# Antibody Fv design against ribosomal protein uL23

The target is archaeal uL23, a protein of the large ribosomal subunit.

Target sequence: MKDIYKILKYPLTTEKAVRSVEAENTLIFAVSKSSNKKEIKWAIEKEYKVKVKGVRTNIDMKGIKKAYIKLDQSTPAVDITSKLGLI

Starting Fv: VH: EVQLVESGGGLIQPGGSLRLSCAASGLTVSNVAMSWVRQAPGKGLEWVSVISPSGSTHYADSVKGRFTISRDNSKNTLYLQMNSLRAEDTAVYYCARDIGYFDSWGQGTLVTVSS VL: DIQMTQSPSSLSASVGDRVTITCQASQDIDYMRNWYQQKPGKAPKLLIYDASTLKTGVPSRFSGSGSGTDFTFTISSLQPEDIATYYCQQGNLSVATFGQGTRLEIK

The two are predicted to dock like this:
Amino acid sequence: MKDIYKILKYPLTTEKAVRSVEAENTLIFAVSKSSNKKEIKWAIEKEYKVKVKGVRTNIDMKGIKKAYIKLDQSTPAVDITSKLGLI
Amino acid sequence: EVQLVESGGGLIQPGGSLRLSCAASGLTVSNVAMSWVRQAPGKGLEWVSVISPSGSTHYADSVKGRFTISRDNSKNTLYLQMNSLRAEDTAVYYCARDIGYFDSWGQGTLVTVSS
Amino acid sequence: DIQMTQSPSSLSASVGDRVTITCQASQDIDYMRNWYQQKPGKAPKLLIYDASTLKTGVPSRFSGSGSGTDFTFTISSLQPEDIATYYCQQGNLSVATFGQGTRLEIK
Repeated sequence: MKDIYKILKYPLTTEKAVRSVEAENTLIFAVSKSSNKKEIKWAIEKEYKVKVKGVRTNIDMKGIKKAYIKLDQSTPAVDITSKLGLI
Repeated sequence: EVQLVESGGGLIQPGGSLRLSCAASGLTVSNVAMSWVRQAPGKGLEWVSVISPSGSTHYADSVKGRFTISRDNSKNTLYLQMNSLRAEDTAVYYCARDIGYFDSWGQGTLVTVSS
Repeated sequence: DIQMTQSPSSLSASVGDRVTITCQASQDIDYMRNWYQQKPGKAPKLLIYDASTLKTGVPSRFSGSGSGTDFTFTISSLQPEDIATYYCQQGNLSVATFGQGTRLEIK
């Protein structure tokens, strides 16, 4: 059984991340560089008890791997960020 | 706004027990990792324990087997049960929201363990 | 088992000086690297997370850099209100380790 915290690092709270939550029902997390999309989906669904429709990843210029986690419409992303106290 | 308020600190003899509380508002304690961090007088910060949203717990080696982190979701409150207290446990104890870094801290509550 | 070595342990500088504090982790295991400021009698305050990302509301004179095991925190032009103890911290959501701190004073 994998450790969720070897996959998930932190949620992003940038202006772009806030817009992504509002406009695209998508969370943005920094994730472990060694993680893959399947692991990221599992970790988010397990930790927050949500349904993930899709995961995209990239590595930015600072070397931070970011995951763009689109949630099923039954689970508004704003509800997750509100429960975390981020908004 | 996130607010965290610790309570339950005080003077206790070695070998005694004490339970610290951290009342939270602006977040739900069951949905975010919550940590205890302590600071002995005049000393640096020392991480003590964390409880994750899923309920997994982790402890610093210095407190394993003596301290227990827990939460009461109906009261939105984090706890630290401290048993078999030693003089070296004397510190200000902070609770903190842990989202990969500690971005919200309480004011701290002082625990003094002395004869 | 991860240890953090922070240098220097204390530092005295003049207003306007560039101040640099370094931190070295015993291993590079893809952990978060964060920097905190603590003033006497107050809880610590997050300044920088994930090595170089400035927390919203933190003045731009503060910066961080580094990767792997070596991390640097810089104040580009020291202000009187920057008197504090500074801590580096490494961890994830299951473990955290702080450096021993750097006490910064104004000459």

The site centres on the strand residues K9, Y10 and P11, with neighbouring helices contributing Y5, K46, E47, K83 and L84, and loops contributing T13 and L86. Binder residues carry H: for the heavy chain or L: for the light chain, and target residues have no prefix. Numbering is sequential along each chain and follows no antibody scheme.

At the start, the heavy chain meets Y5, E47, K83 and L84, while the light chain gathers around Y5, K9 and Y10. Each trial makes a replacement in the incumbent, the best design so far, and is compared with it. Every structure here is modelled, and every binding outcome is a prediction drawn from those models, not a measurement.

## 1. H:I99L

H:I99L leaves predicted binding about the same. The CDR-H3 isoleucine grazes K9, Y10, P11 and L86, whereas leucine settles against L86 alone. One firmer hydrophobic contact seems to be an even trade for several light ones. The starting design remains the incumbent.

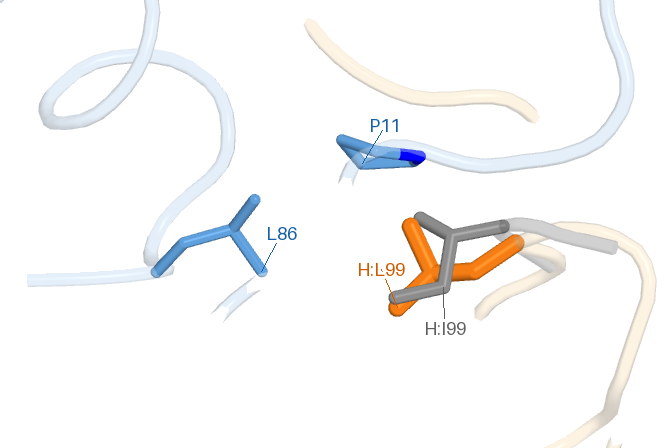
H:I99L near P11 and L86, with the old side chain in gray, the new one in orange and target residues in blue. Only one of the repeated predictions is pictured each time, with dashes for its possible hydrogen bonds; some don't hold up in repeat predictions, and the text doesn't count them.

## 2. H:N31D

H:N31D brings a large predicted gain. Both side chains at this CDR-H1 position rest against K83. Aspartate is close to asparagine in shape but adds a negative charge, which plausibly suits the lysine, although no salt bridge is modelled.

Other contacts change too. H:S52 gains a hydrogen bond to E47, L:N92 meets K9, and L:L93 forms a backbone-to-backbone hydrogen bond with K9. Meanwhile H:R97 loses its hydrogen bonds to the backbone of L84 and G85, and L:D30 loses its bond to the backbone of K33. The benefit may therefore be partly indirect. This variant becomes the incumbent.

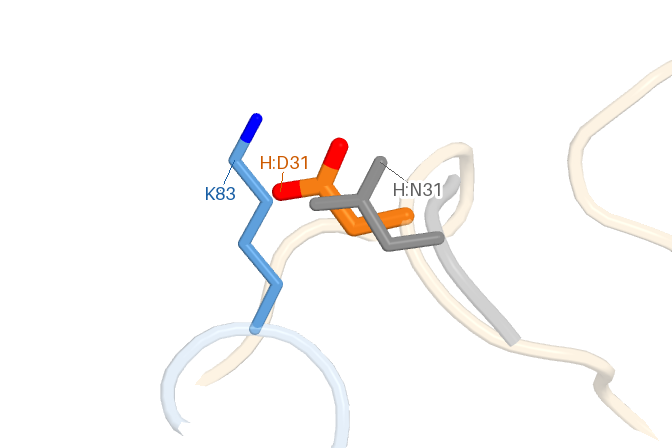
H:N31D beside target K83.

## 3. H:I99L

Repeated with H:D31 in place, H:I99L is predicted to weaken binding. Isoleucine now brushes Y10, P11, L84 and L86. Leucine keeps only the faint contacts with Y10, P11 and L84, so the L86 contact that may have compensated in trial 1 is missing. The same replacement can fare differently once the surrounding interface changes. H:I99 stays.

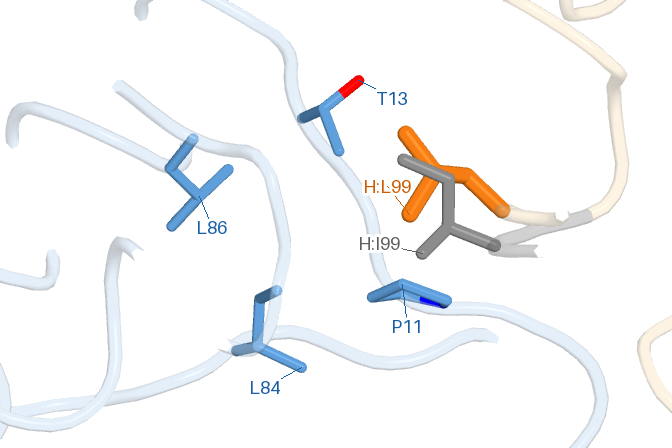
H:I99L with target P11, T13, L84 and L86.

## 4. L:V95T

L:V95T makes no real difference to predicted binding. Neither residue at this CDR-L3 position holds a steady contact with the target. Threonine keeps valine's branched shape, and its hydroxyl finds no target partner. The incumbent is unchanged.

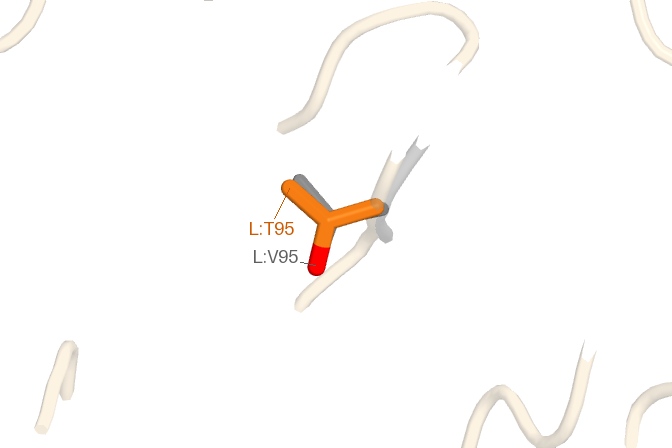
L:V95T, with no target residue close enough to draw.

## 5. L:M32Y

A large predicted loss follows L:M32Y. The CDR-L1 methionine lies against Y10, but with tyrosine the complex cannot be modelled with confidence. A bulky, rigid ring may not fit where a flexible chain does. Methionine is retained.

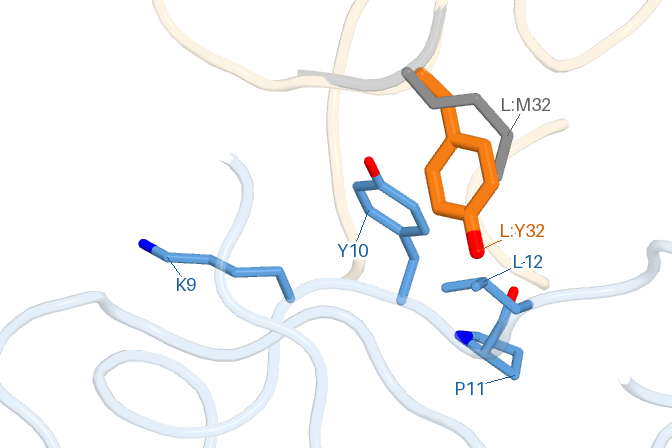
L:M32Y laid onto the earlier design's pose, with target K9, Y10, P11 and L12.

## 6. L:D30G

L:D30G is predicted to weaken binding sharply. The CDR-L1 aspartate makes only glancing contact with K9, Y10 and I64, yet the glycine variant has no reliable binding orientation. Such light contacts hardly explain the result. Losing a negative charge near K9, or loosening the loop, could contribute. The replacement is dropped.

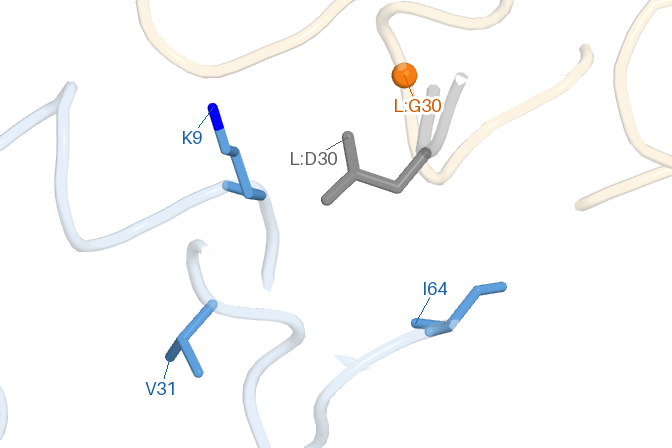
L:D30G laid onto the earlier design's pose, with target K9, V31 and I64.

## 7. L:M32L

With L:M32L, predicted binding holds roughly steady. Leucine sits against Y10 as methionine does. Unlike the tyrosine of trial 5, it is nonaromatic and close to methionine in size, which probably lets it fill the same space. Without a gain, the incumbent stands.

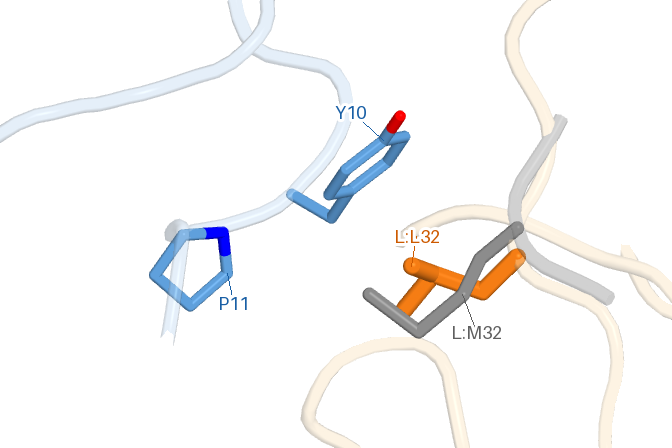
L:M32L beside target Y10 and P11.

## 8. L:L93H

L:L93H produces a large predicted loss. This CDR-L3 leucine nestles against Y5, K9 and Y10 and shares a backbone hydrogen bond with K9. With histidine, the Fv's placement becomes uncertain. A flat, polar ring is probably a poor substitute for an aliphatic group among these tyrosines. Leucine stays.

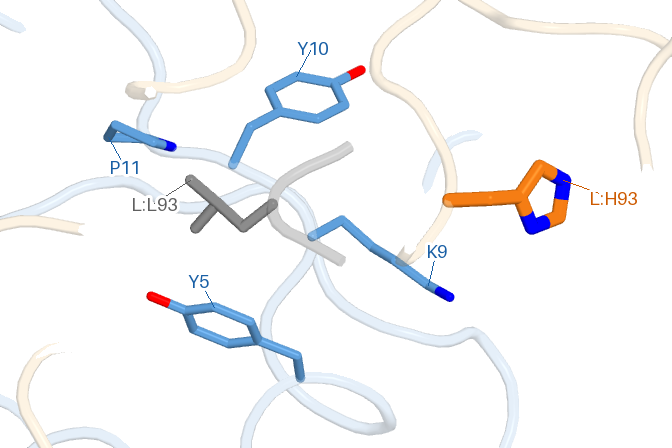
L:L93H laid onto the earlier design's pose, with target Y5, K9, Y10 and P11.

## 9. L:L93G

L:L93G is predicted to weaken binding greatly. Glycine removes the side chain that meets Y5, K9 and Y10, and no dependable arrangement of the complex emerges. It could in principle still bond to the K9 backbone, so the result suggests that leucine's packing, or its restraint on the loop, is needed too. The incumbent is kept.

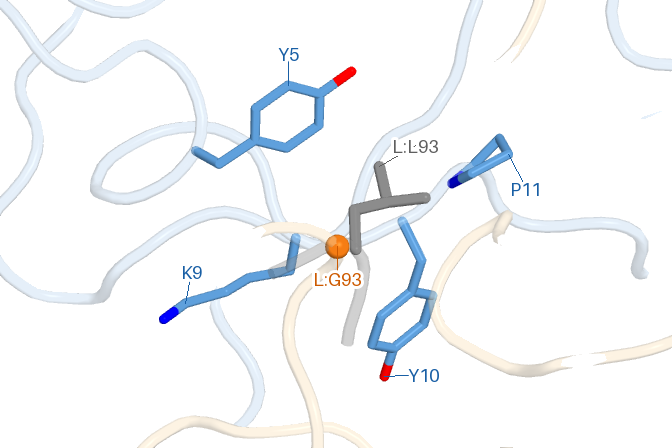
L:L93G with target Y5, K9, Y10 and P11.

## 10. H:G100D

For H:G100D, the outcome is a large predicted loss. The CDR-H3 glycine just skims Y10, and the aspartate variant cannot be placed confidently. There may be no room for a side chain, the charge may be unwelcome, or the loop may need a backbone shape that favors glycine. This trial cannot separate those explanations. Glycine remains.

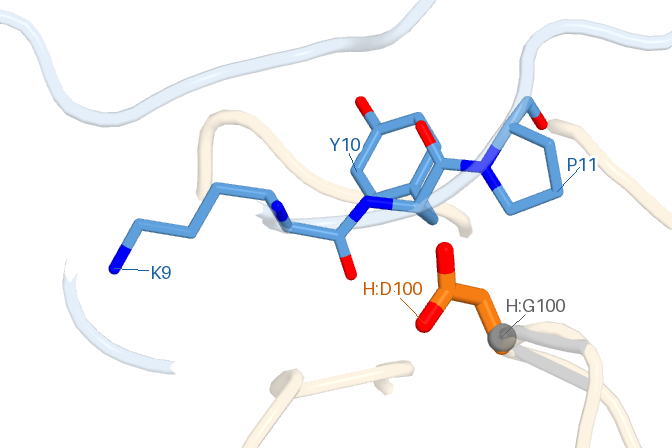
H:G100D laid onto the earlier design's pose, with target K9, Y10 and P11.

## 11. H:Y101D

H:Y101D is predicted to weaken binding by a wide margin. The CDR-H3 tyrosine lightly touches T13 and L86, while aspartate has no lasting target contact. Framework residue L:Y49 gains a contact with T13, which does not make up the difference. The loss exceeds what tyrosine's faint contacts would suggest, so the ring may also support the loop, or added negative charge may be costly here. H:Y101 is retained.

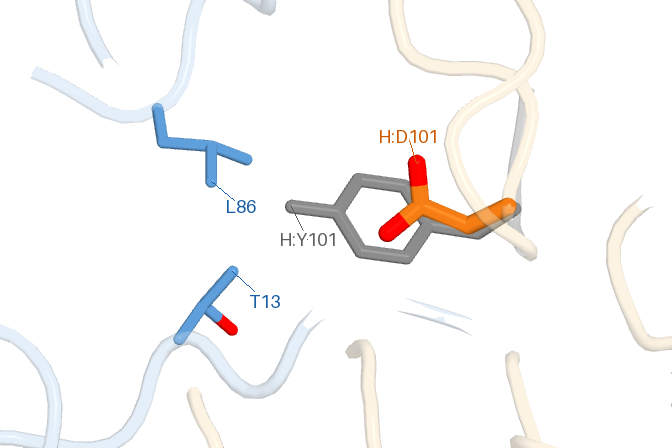
H:Y101D near target T13 and L86.

## 12. H:D98N

H:D98N is predicted to strengthen binding greatly. Neither side chain at this CDR-H3 position makes steady contact with the target, so direct contacts do not explain the gain. Elsewhere, L:Y49 comes to rest against T13, and L:L93 extends its packing to P11.

Removing a charge while keeping a similar shape may let CDR-H3 and the neighbouring light chain sit better. That inference agrees with the poor showing of aspartate at H:100 and H:101. The variant becomes the incumbent, carrying H:N31D + H:D98N.

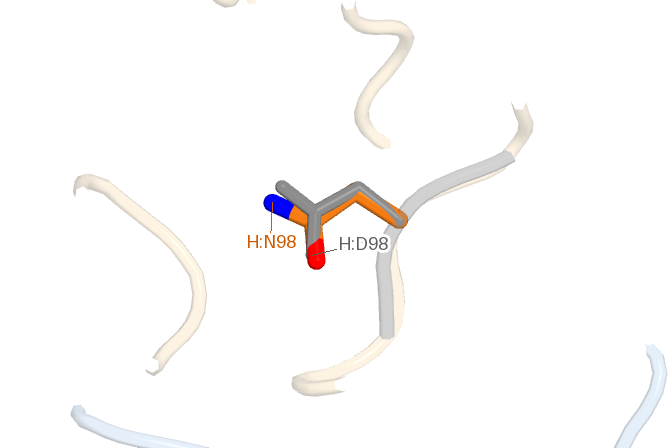
H:D98N, with no target residue near enough to be shown.

## 13. L:M32Q

Predicted binding is essentially unchanged by L:M32Q. Glutamine preserves methionine's contact with Y10 despite its polar tip. Taken with the leucine and tyrosine results, this suggests that size and shape matter more here than strict hydrophobicity. The incumbent keeps methionine.

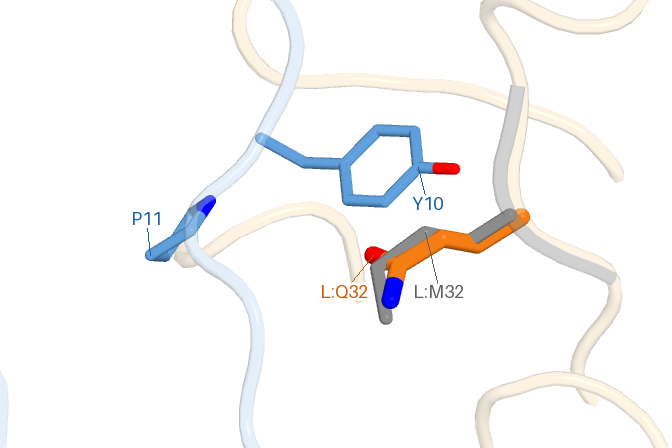
L:M32Q beside target Y10 and P11.

## 14. L:L93A

L:L93A gives a large predicted loss. Leucine now contacts Y5, K9, Y10 and P11 and bonds to the K9 backbone, but alanine keeps only the Y5 contact.

The Fv shifts on the target. H:R97 regains its hydrogen bond to the L84 backbone, H:Y101 meets Y10, and L:D30 forms a salt bridge with K9. However, H:S52 loses its hydrogen bond to E47, and H:S54 loses its K46 contact and its backbone bond to E47. A methyl group appears too small to anchor the orientation that leucine supports. L:L93 stays.

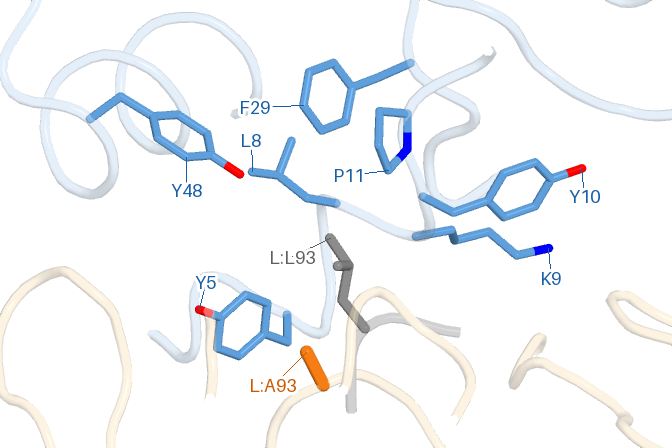
L:L93A with target Y5, L8, K9, Y10, P11, F29 and Y48.

## 15. L:Y31T

L:Y31T has little effect on predicted binding. Tyrosine and threonine at this CDR-L1 position both only graze Y10, so the ring seems to add little to the interface. The replacement is not carried forward.

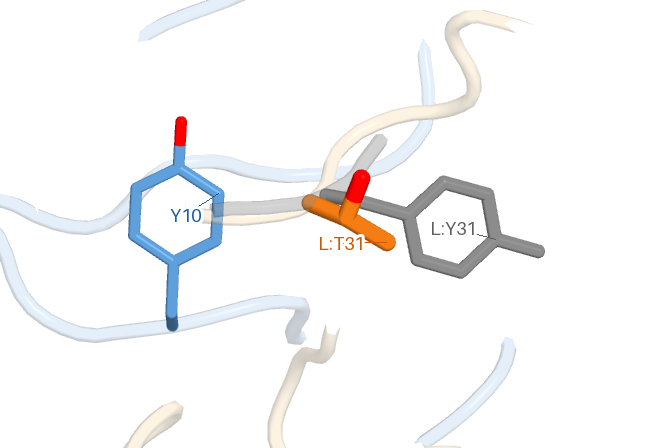
L:Y31T near target Y10.

## 16. L:D30W

L:D30W comes out as a predicted loss. Aspartate lies against K9 in the incumbent. Tryptophan gives up that contact, leans on I64 and makes a backbone hydrogen bond to Y10. Both it and the glycine of trial 6 remove the negative charge, which suggests that an acidic group near K9 is worth more than the new hydrophobic contact. Aspartate is kept.

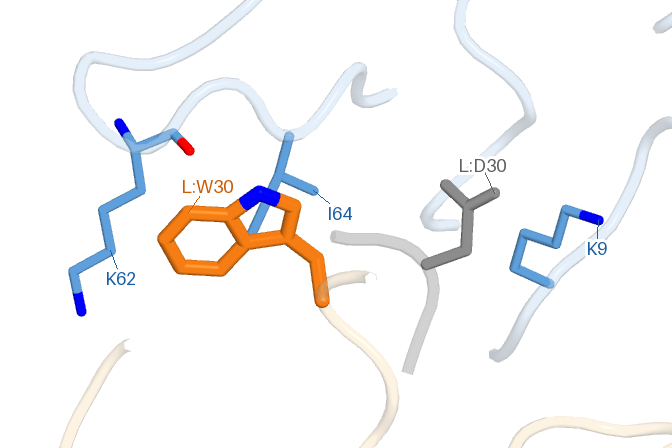
L:D30W with target K9, K62 and I64.

## 17. H:S54Q

H:S54Q is predicted to weaken binding. The CDR-H2 serine sits against K46 and E47 and hydrogen-bonds to E47 through both its backbone and its side chain. Glutamine keeps the packing and the backbone bond and also reaches I4, but loses the side-chain bond. Serine's short hydroxyl seems better placed for the glutamate than a longer amide. The incumbent stands.

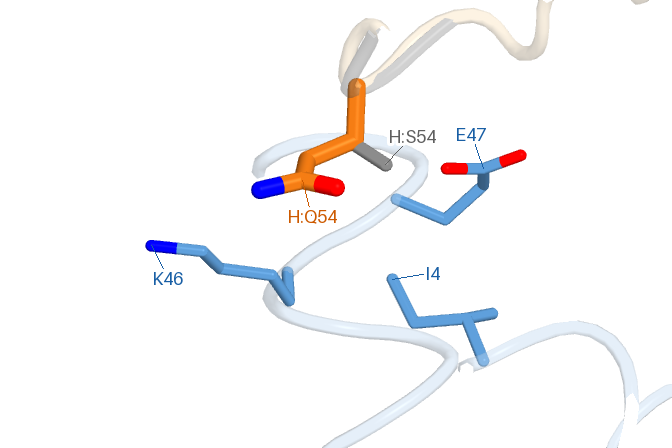
H:S54Q with target I4, K46 and E47.

## The best design

The best design is H:N31D + H:D98N, from trial 12. It has a confidently modelled interface and shows a large predicted gain over the start.

Final Fv: VH: EVQLVESGGGLIQPGGSLRLSCAASGLTVSDVAMSWVRQAPGKGLEWVSVISPSGSTHYADSVKGRFTISRDNSKNTLYLQMNSLRAEDTAVYYCARNIGYFDSWGQGTLVTVSS VL: DIQMTQSPSSLSASVGDRVTITCQASQDIDYMRNWYQQKPGKAPKLLIYDASTLKTGVPSRFSGSGSGTDFTFTISSLQPEDIATYYCQQGNLSVATFGQGTRLEIK

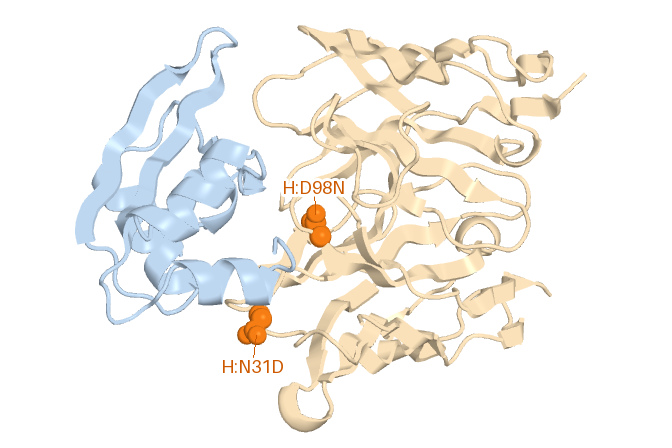
The whole final complex, with the target in pale blue, the binder in pale orange and side chains that differ from the start as orange spheres.

## What uL23 wants from a binder

The predictions favor a leucine anchor at L:93, set among Y5, K9, Y10 and P11 and bonded to the K9 backbone. Beside it, they favor aspartate at L:30 near K9 and a medium-sized, nonaromatic side chain at L:32 against Y10. L:31 and L:95 each tolerate threonine.

On the heavy chain, they favor aspartate at H:31 facing K83 and serine at H:54 bonding to E47. CDR-H3 does best with neutral asparagine at H:98, isoleucine at H:99 against L84 and L86, glycine at H:100 and tyrosine at H:101. The final model also places H:V32 against L84, H:S52 and H:P53 at E47, and H:H58 at D3 and Y5, though no trial tests those positions.

The predictions argue against shrinking L:93 or giving it a polar ring, putting tyrosine at L:32, removing the acid at L:30, or lengthening H:54 to glutamine. Negative charge is favored selectively: aspartate suits the positions facing K9 and K83, but is best avoided at H:98, H:100 and H:101.